# Minibinder variants against a bacterial epimerase/dehydratase

An arginine at the edge of a β-sheet marks this site, offering its backbone to an incoming strand beside a broad hydrophobic patch. The target is a bacterial NAD-dependent epimerase/dehydratase family protein, and the binder has 67 residues. All structures and outcomes here were computed, and binding was never measured.

Target sequence: MGGESLFLIGGNGFIGKNLVRCLSPYYQISVFDKYIDHDFFVDYPSVNVYQLDLVADKIPSEIIAPDYIINLASIVTAERDLSLFDELISSNLKVLLNLYERFKNTSSLKLFIQFGSSEEYGSISSPFKEENREYPNSPYALVKQLTTNTALMLHRNYGFPAMVVRPGNLFGPGQNKNKFIPYVIDKL

Starting design: PTREQLIEALFRVLMRAMEMASRPGATGEDVFYAVGAAVEEEPNLSAGYDVEIDPEGQIATLRSKPN

At the start, the binder's second strand paired with that arginine, R166, and with target V164. Its first helix lay across the hydrophobic patch, and its second reached target M163. All mutations were in the binder, each made on the best design so far and compared with it.

## 1. F to A at position 11

F11, in the first helix, rested against target N18, L19, C22 and L23. The variant outperformed the start in silico by a wide margin and was carried forward. A11 still touched C22 and L23, while the binder shifted, bringing its E8 to target C22 and its L14 to target L19. Some contacts with target L170 were lost. The ring had probably been too bulky to let the helix settle.

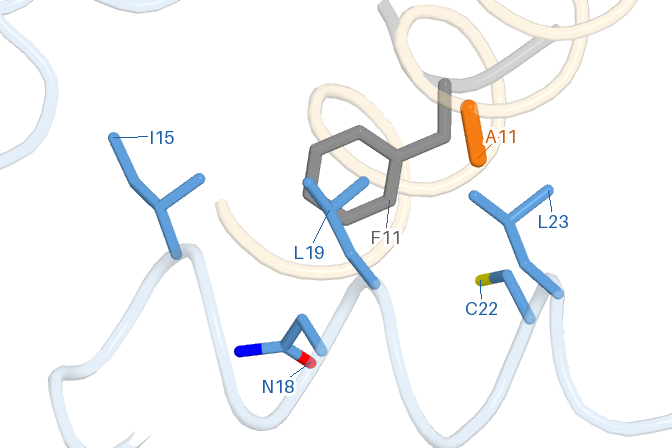
F to A at position 11, with the old side chain gray, the new one orange, and target residues including N18, L19, C22 and L23 blue. In every panel, a dashed line is a polar contact in that particular model; only those that persist from model to model count as bonds in the text.

## 2. L to G at position 14

One turn along, L14 sat among target L19, I113 and F115. Glycine was predicted to be severely damaging, so leucine stayed. G14 made no lasting contact, the binder moved, and its L10 left target F115. The mutation likely emptied a hydrophobic pocket and loosened the helix.

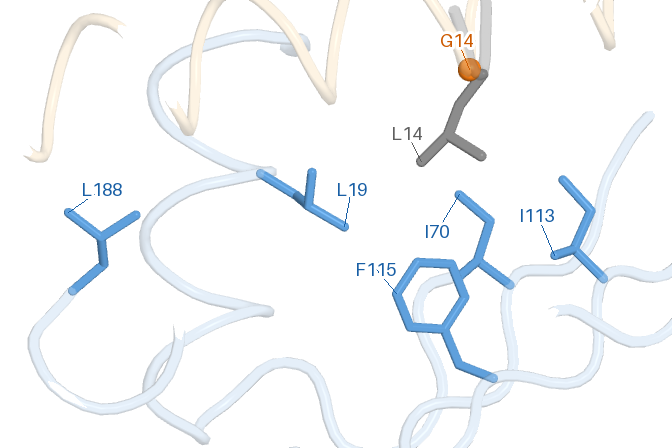
L to G at position 14, with target L19, I113 and F115.

## 3. A to G at position 21

A21, late in the first helix, touched target L111. The calculation disfavored glycine, and alanine was retained. G21 only grazed target K110, and the pose changed, bringing binder V31 to target M163. Alanine's methyl group probably contributed both packing and helix stability.

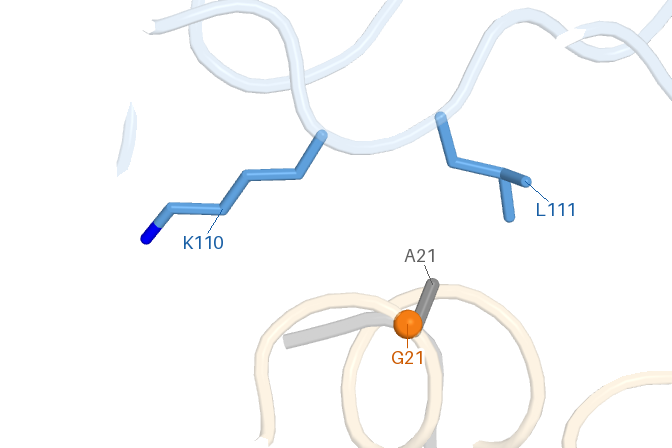
A to G at position 21, beside target K110 and L111.

## 4. V to F at position 35

V35, in the second helix, scarcely reached target M163. Phenylalanine was predicted to be advantageous and was kept. F35 lay against target V165, suggesting that the ring filled a hydrophobic gap over the sheet. Binder S22 also traded its contact with target K110 for hydrogen bonds to target E4 and Y68, which may have helped.

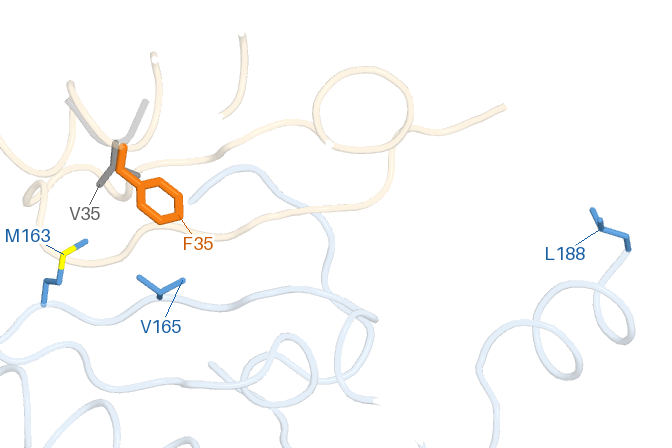
V to F at position 35, with target M163 and V165.

## 5. Q to M at position 58

Q58, in the second strand, touched target L152 and H155 and paired with the backbone of V164. Methionine made little difference in silico and was not adopted. M58 met target H155 and M163 and preserved the backbone hydrogen bond, which needs no particular side chain.

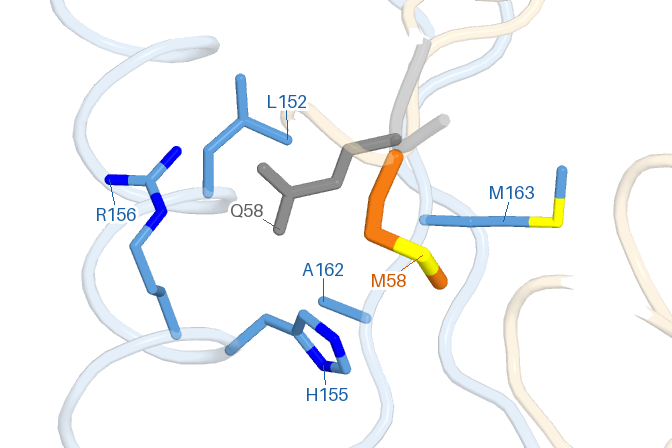
Q to M at position 58, with target L152, H155 and M163.

## 6. G to R at position 57

G57, in the loop before the second strand, had no stable contact with the target. The calculation favored arginine, and this variant became the best design so far. R57 only brushed target N149 and L152, while binder Q58 lost its contact with L152. Such light contacts do not explain the gain.

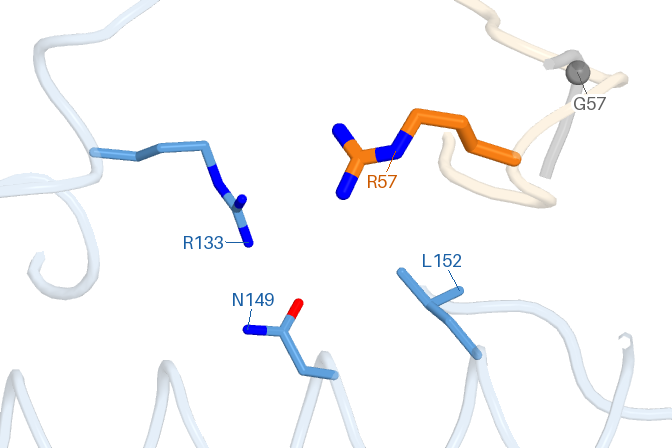
G to R at position 57, with the old binder superposed on the new pose near target R133, N149 and L152.

## 7. Q to S at position 58

Q58 now touched target H155 and hydrogen-bonded to the backbones of A162 and V164. Serine was predicted to be tolerated without benefit, so glutamine remained. S58 kept all these interactions, and binder F35 picked up target M163. A long side chain seemed unnecessary here.

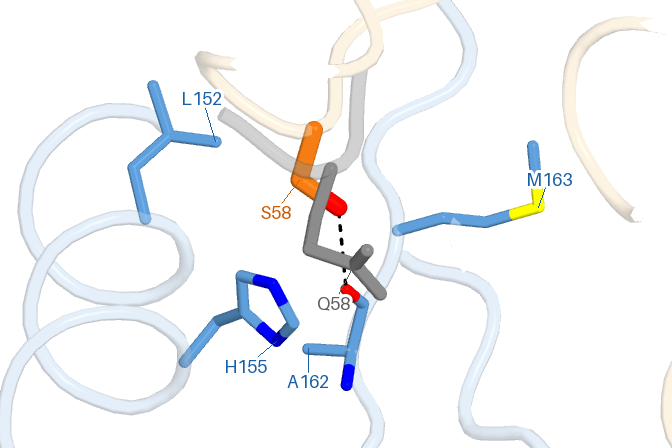
Q to S at position 58, with target H155, A162 and M163.

## 8. F to V at position 32

F32, in the second helix, leaned on target M163. Valine outperformed it in silico and was carried forward. V32 hardly reached M163, which binder F35 now covered. Binder E8 gained a salt bridge to target R21, and binder A21 met target K110. Removing one of two neighboring rings may have eased crowding. The contact between F35 and M163 is an unlikely sole cause, since it also appeared in variant 7.

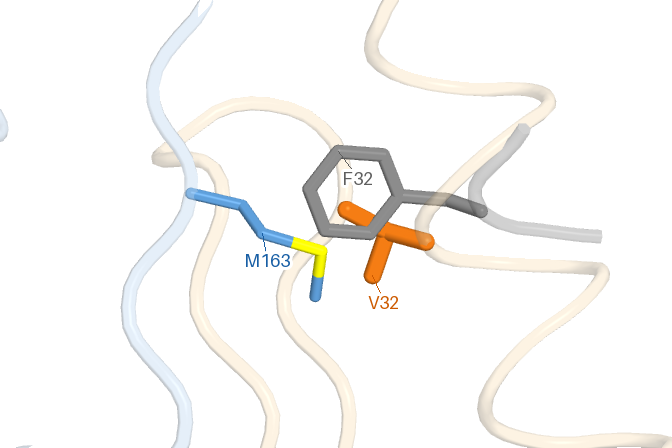
F to V at position 32, next to target M163.

## 9. R to P at position 57

R57 was in glancing contact with target Y121, N149 and L152. Proline was strongly disfavored by the calculation and was dropped. P57 pressed against L152 and binder E56 formed a salt bridge with target R156, while binder A21 left target K110. The contacts hardly account for so large a loss, but proline's rigid backbone may have strained the turn into the pairing strand.

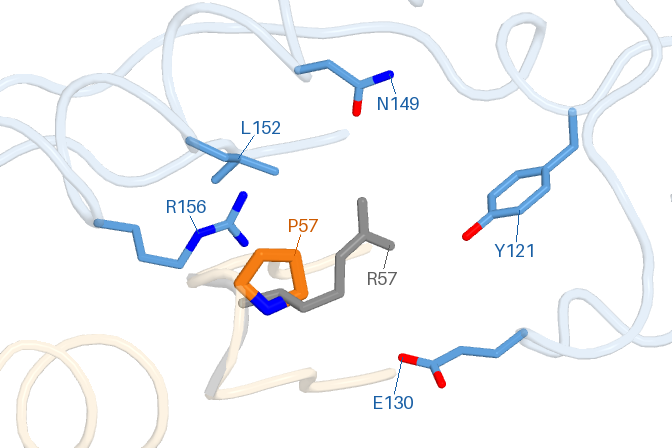
R to P at position 57, with target Y121, N149, L152 and R156.

## 10. F to Y at position 35

F35 covered target M163 and V165. The tyrosine variant came out level in silico, and phenylalanine stayed. Y35 had the same partners, suggesting that the ring did the work and the hydroxyl added little.

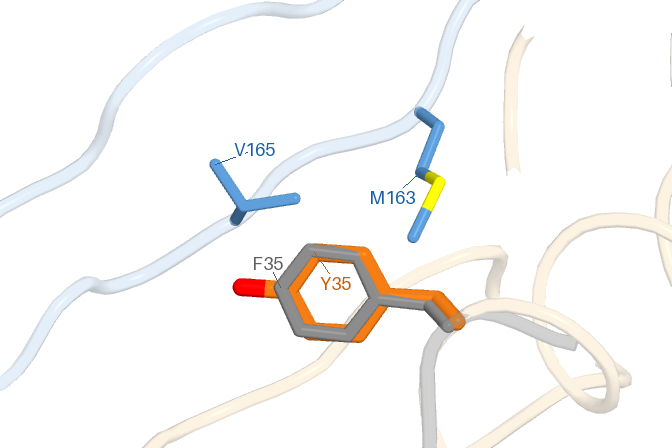
F to Y at position 35, over target M163 and V165.

## 11. Q to M at position 58

In the best design so far, Q58 touched target H155 and M163 and paired with V164. Methionine was again predicted to be neutral and was set aside. M58 reproduced those interactions. New hydrogen bonds from binder S22 to target K110 and from binder Y49 to the backbone of target N169 brought no evident advantage.

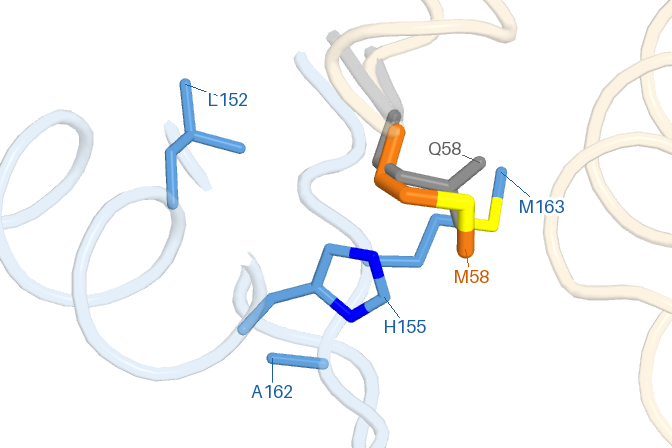
Q to M at position 58, with target H155, A162 and M163.

## 12. D to Y at position 54

D54, in the first strand, had no persistent partner on the target. The calculation was indifferent to tyrosine, so aspartate remained. Y54 found no partner either, which probably explains why losing a charge and adding a ring mattered so little.

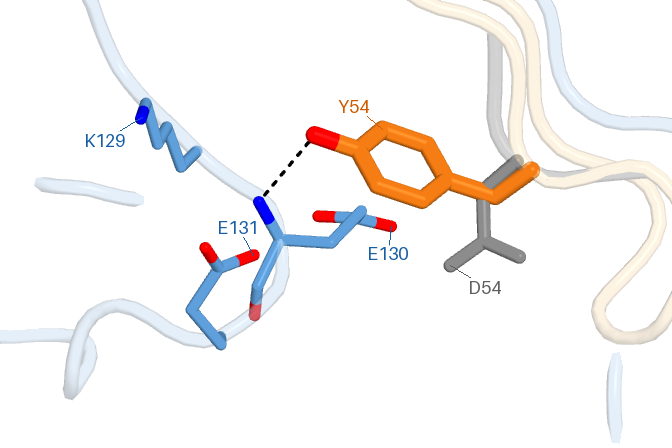
D to Y at position 54, with target K129, E130 and E131.

## 13. E to W at position 4

Binder E4, early in the first helix, skimmed target N18 and R21. Tryptophan was predicted to be tolerated but no better, and was not kept. W4 lay against target N18, R21 and C22, and binder M15 reached target L23. Extra packing at this edge of the interface apparently counted for little.

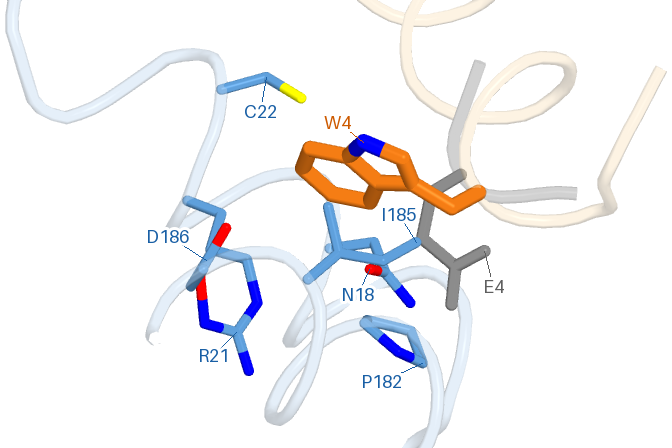
E to W at position 4, with target N18, R21 and C22.

## 14. R to E at position 57

R57 still lightly touched target Y121, N149 and L152. Reversing the charge left the design about level in silico, and arginine stayed. E57 formed a salt bridge with target R156. Arginine's advantage over glycine and proline was therefore probably not specific to its positive charge.

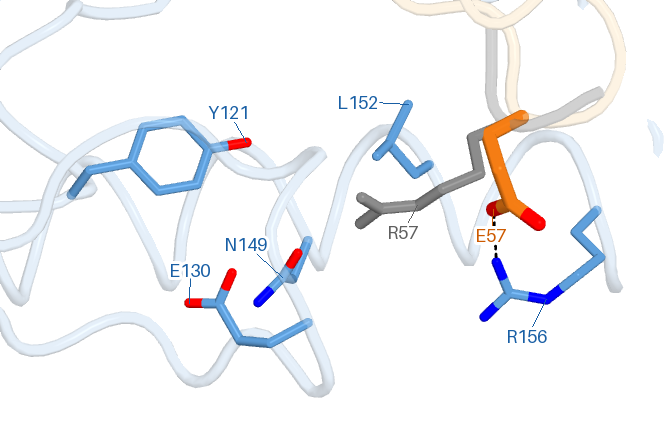
R to E at position 57, with target Y121, N149, L152 and R156.

## 15. A to D at position 60

A60, midway along the second strand, made backbone hydrogen bonds with target V164 and R166. The variant underperformed in silico and was discarded. D60 kept those bonds, but binder R57 came close to the likewise positive target R166, and binder A21 lost target K110. That repulsion, and the cost of placing a carboxylate beside a largely hydrophobic strand, may explain the result.

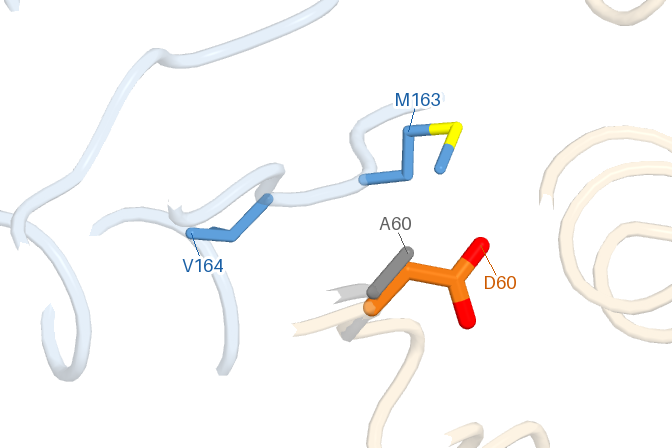
A to D at position 60, beside target M163 and V164.

## 16. E to R at position 4

Binder E4 had only marginal contact with target N18 and R21. Arginine was neither favored nor disfavored by the calculation, and glutamate was retained. R4 sat near the positive charge of target R21, whose salt bridge with binder E8 disappeared. That bridge therefore seemed dispensable.

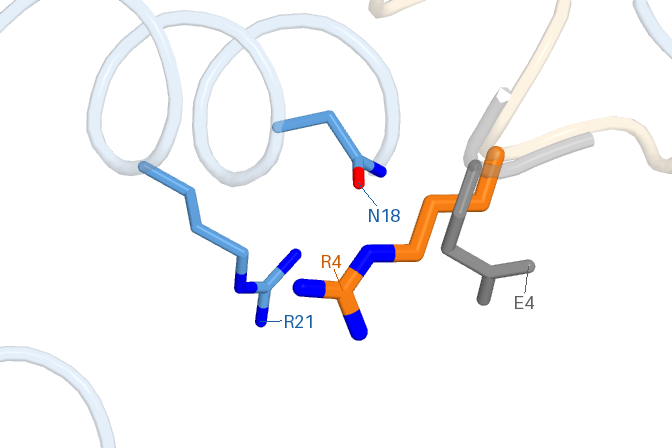
E to R at position 4, near target N18 and R21.

## 17. M to I at position 15

M15, in the first helix, rested on target Y26 and Y27. Isoleucine was predicted to be tolerated, with no gain, and was not taken forward. I15 kept Y26 and exchanged Y27 for target L23, probably an even trade of hydrophobic contacts.

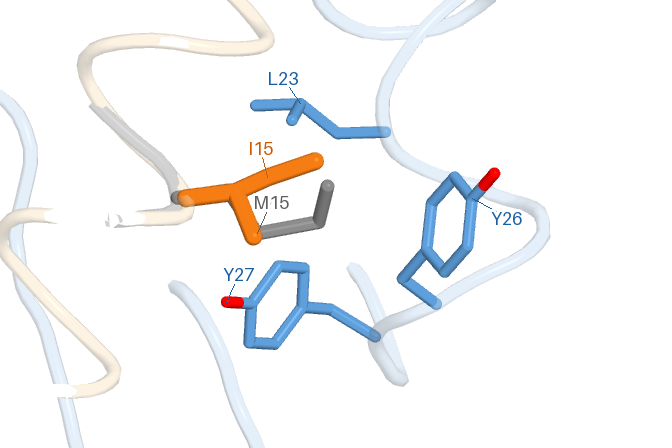
M to I at position 15, with target L23, Y26 and Y27.

## The best design

Variant 8 was the best overall, combining F to A at position 11, F to V at position 32, V to F at position 35 and G to R at position 57. It far outperformed the start in silico, and its interface was predicted with confidence.

Final sequence: PTREQLIEALARVLMRAMEMASRPGATGEDVVYAFGAAVEEEPNLSAGYDVEIDPERQIATLRSKPN

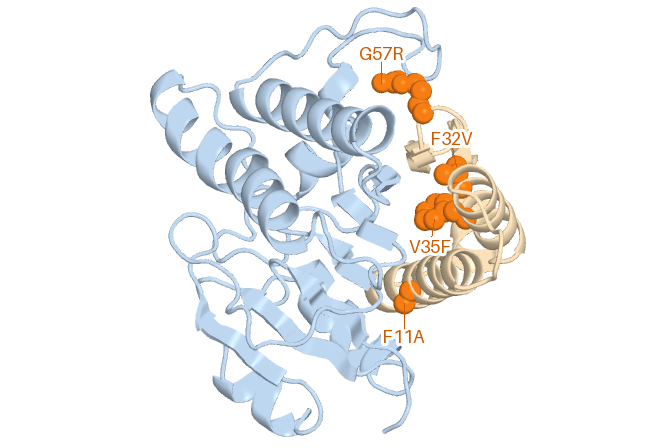
The final complex, with the target pale blue, the binder pale orange, and side chains that differ from the start as orange spheres.

## What this target wants from a binder

The predictions favored a closely seated helix beside a paired strand. In the first helix, that meant a small residue at position 11 against target C22 and L23, leucine at 14 among target L19, I113 and F115, and alanine at 21 against target L111. Either methionine or isoleucine served at 15. The second helix did best with an aromatic ring at 35 over target M163 and V165, and the smaller valine at 32.

Binder positions 58, 60 and 62 held target V164 and R166 through the backbone, and 58 accepted varied side chains. Position 57 suited a long polar residue of either charge, while the mutations tried at 4 and 54 changed little. The predictions argued against a bulky ring at 11, glycine at 14 or 21, proline at 57 and aspartate at 60.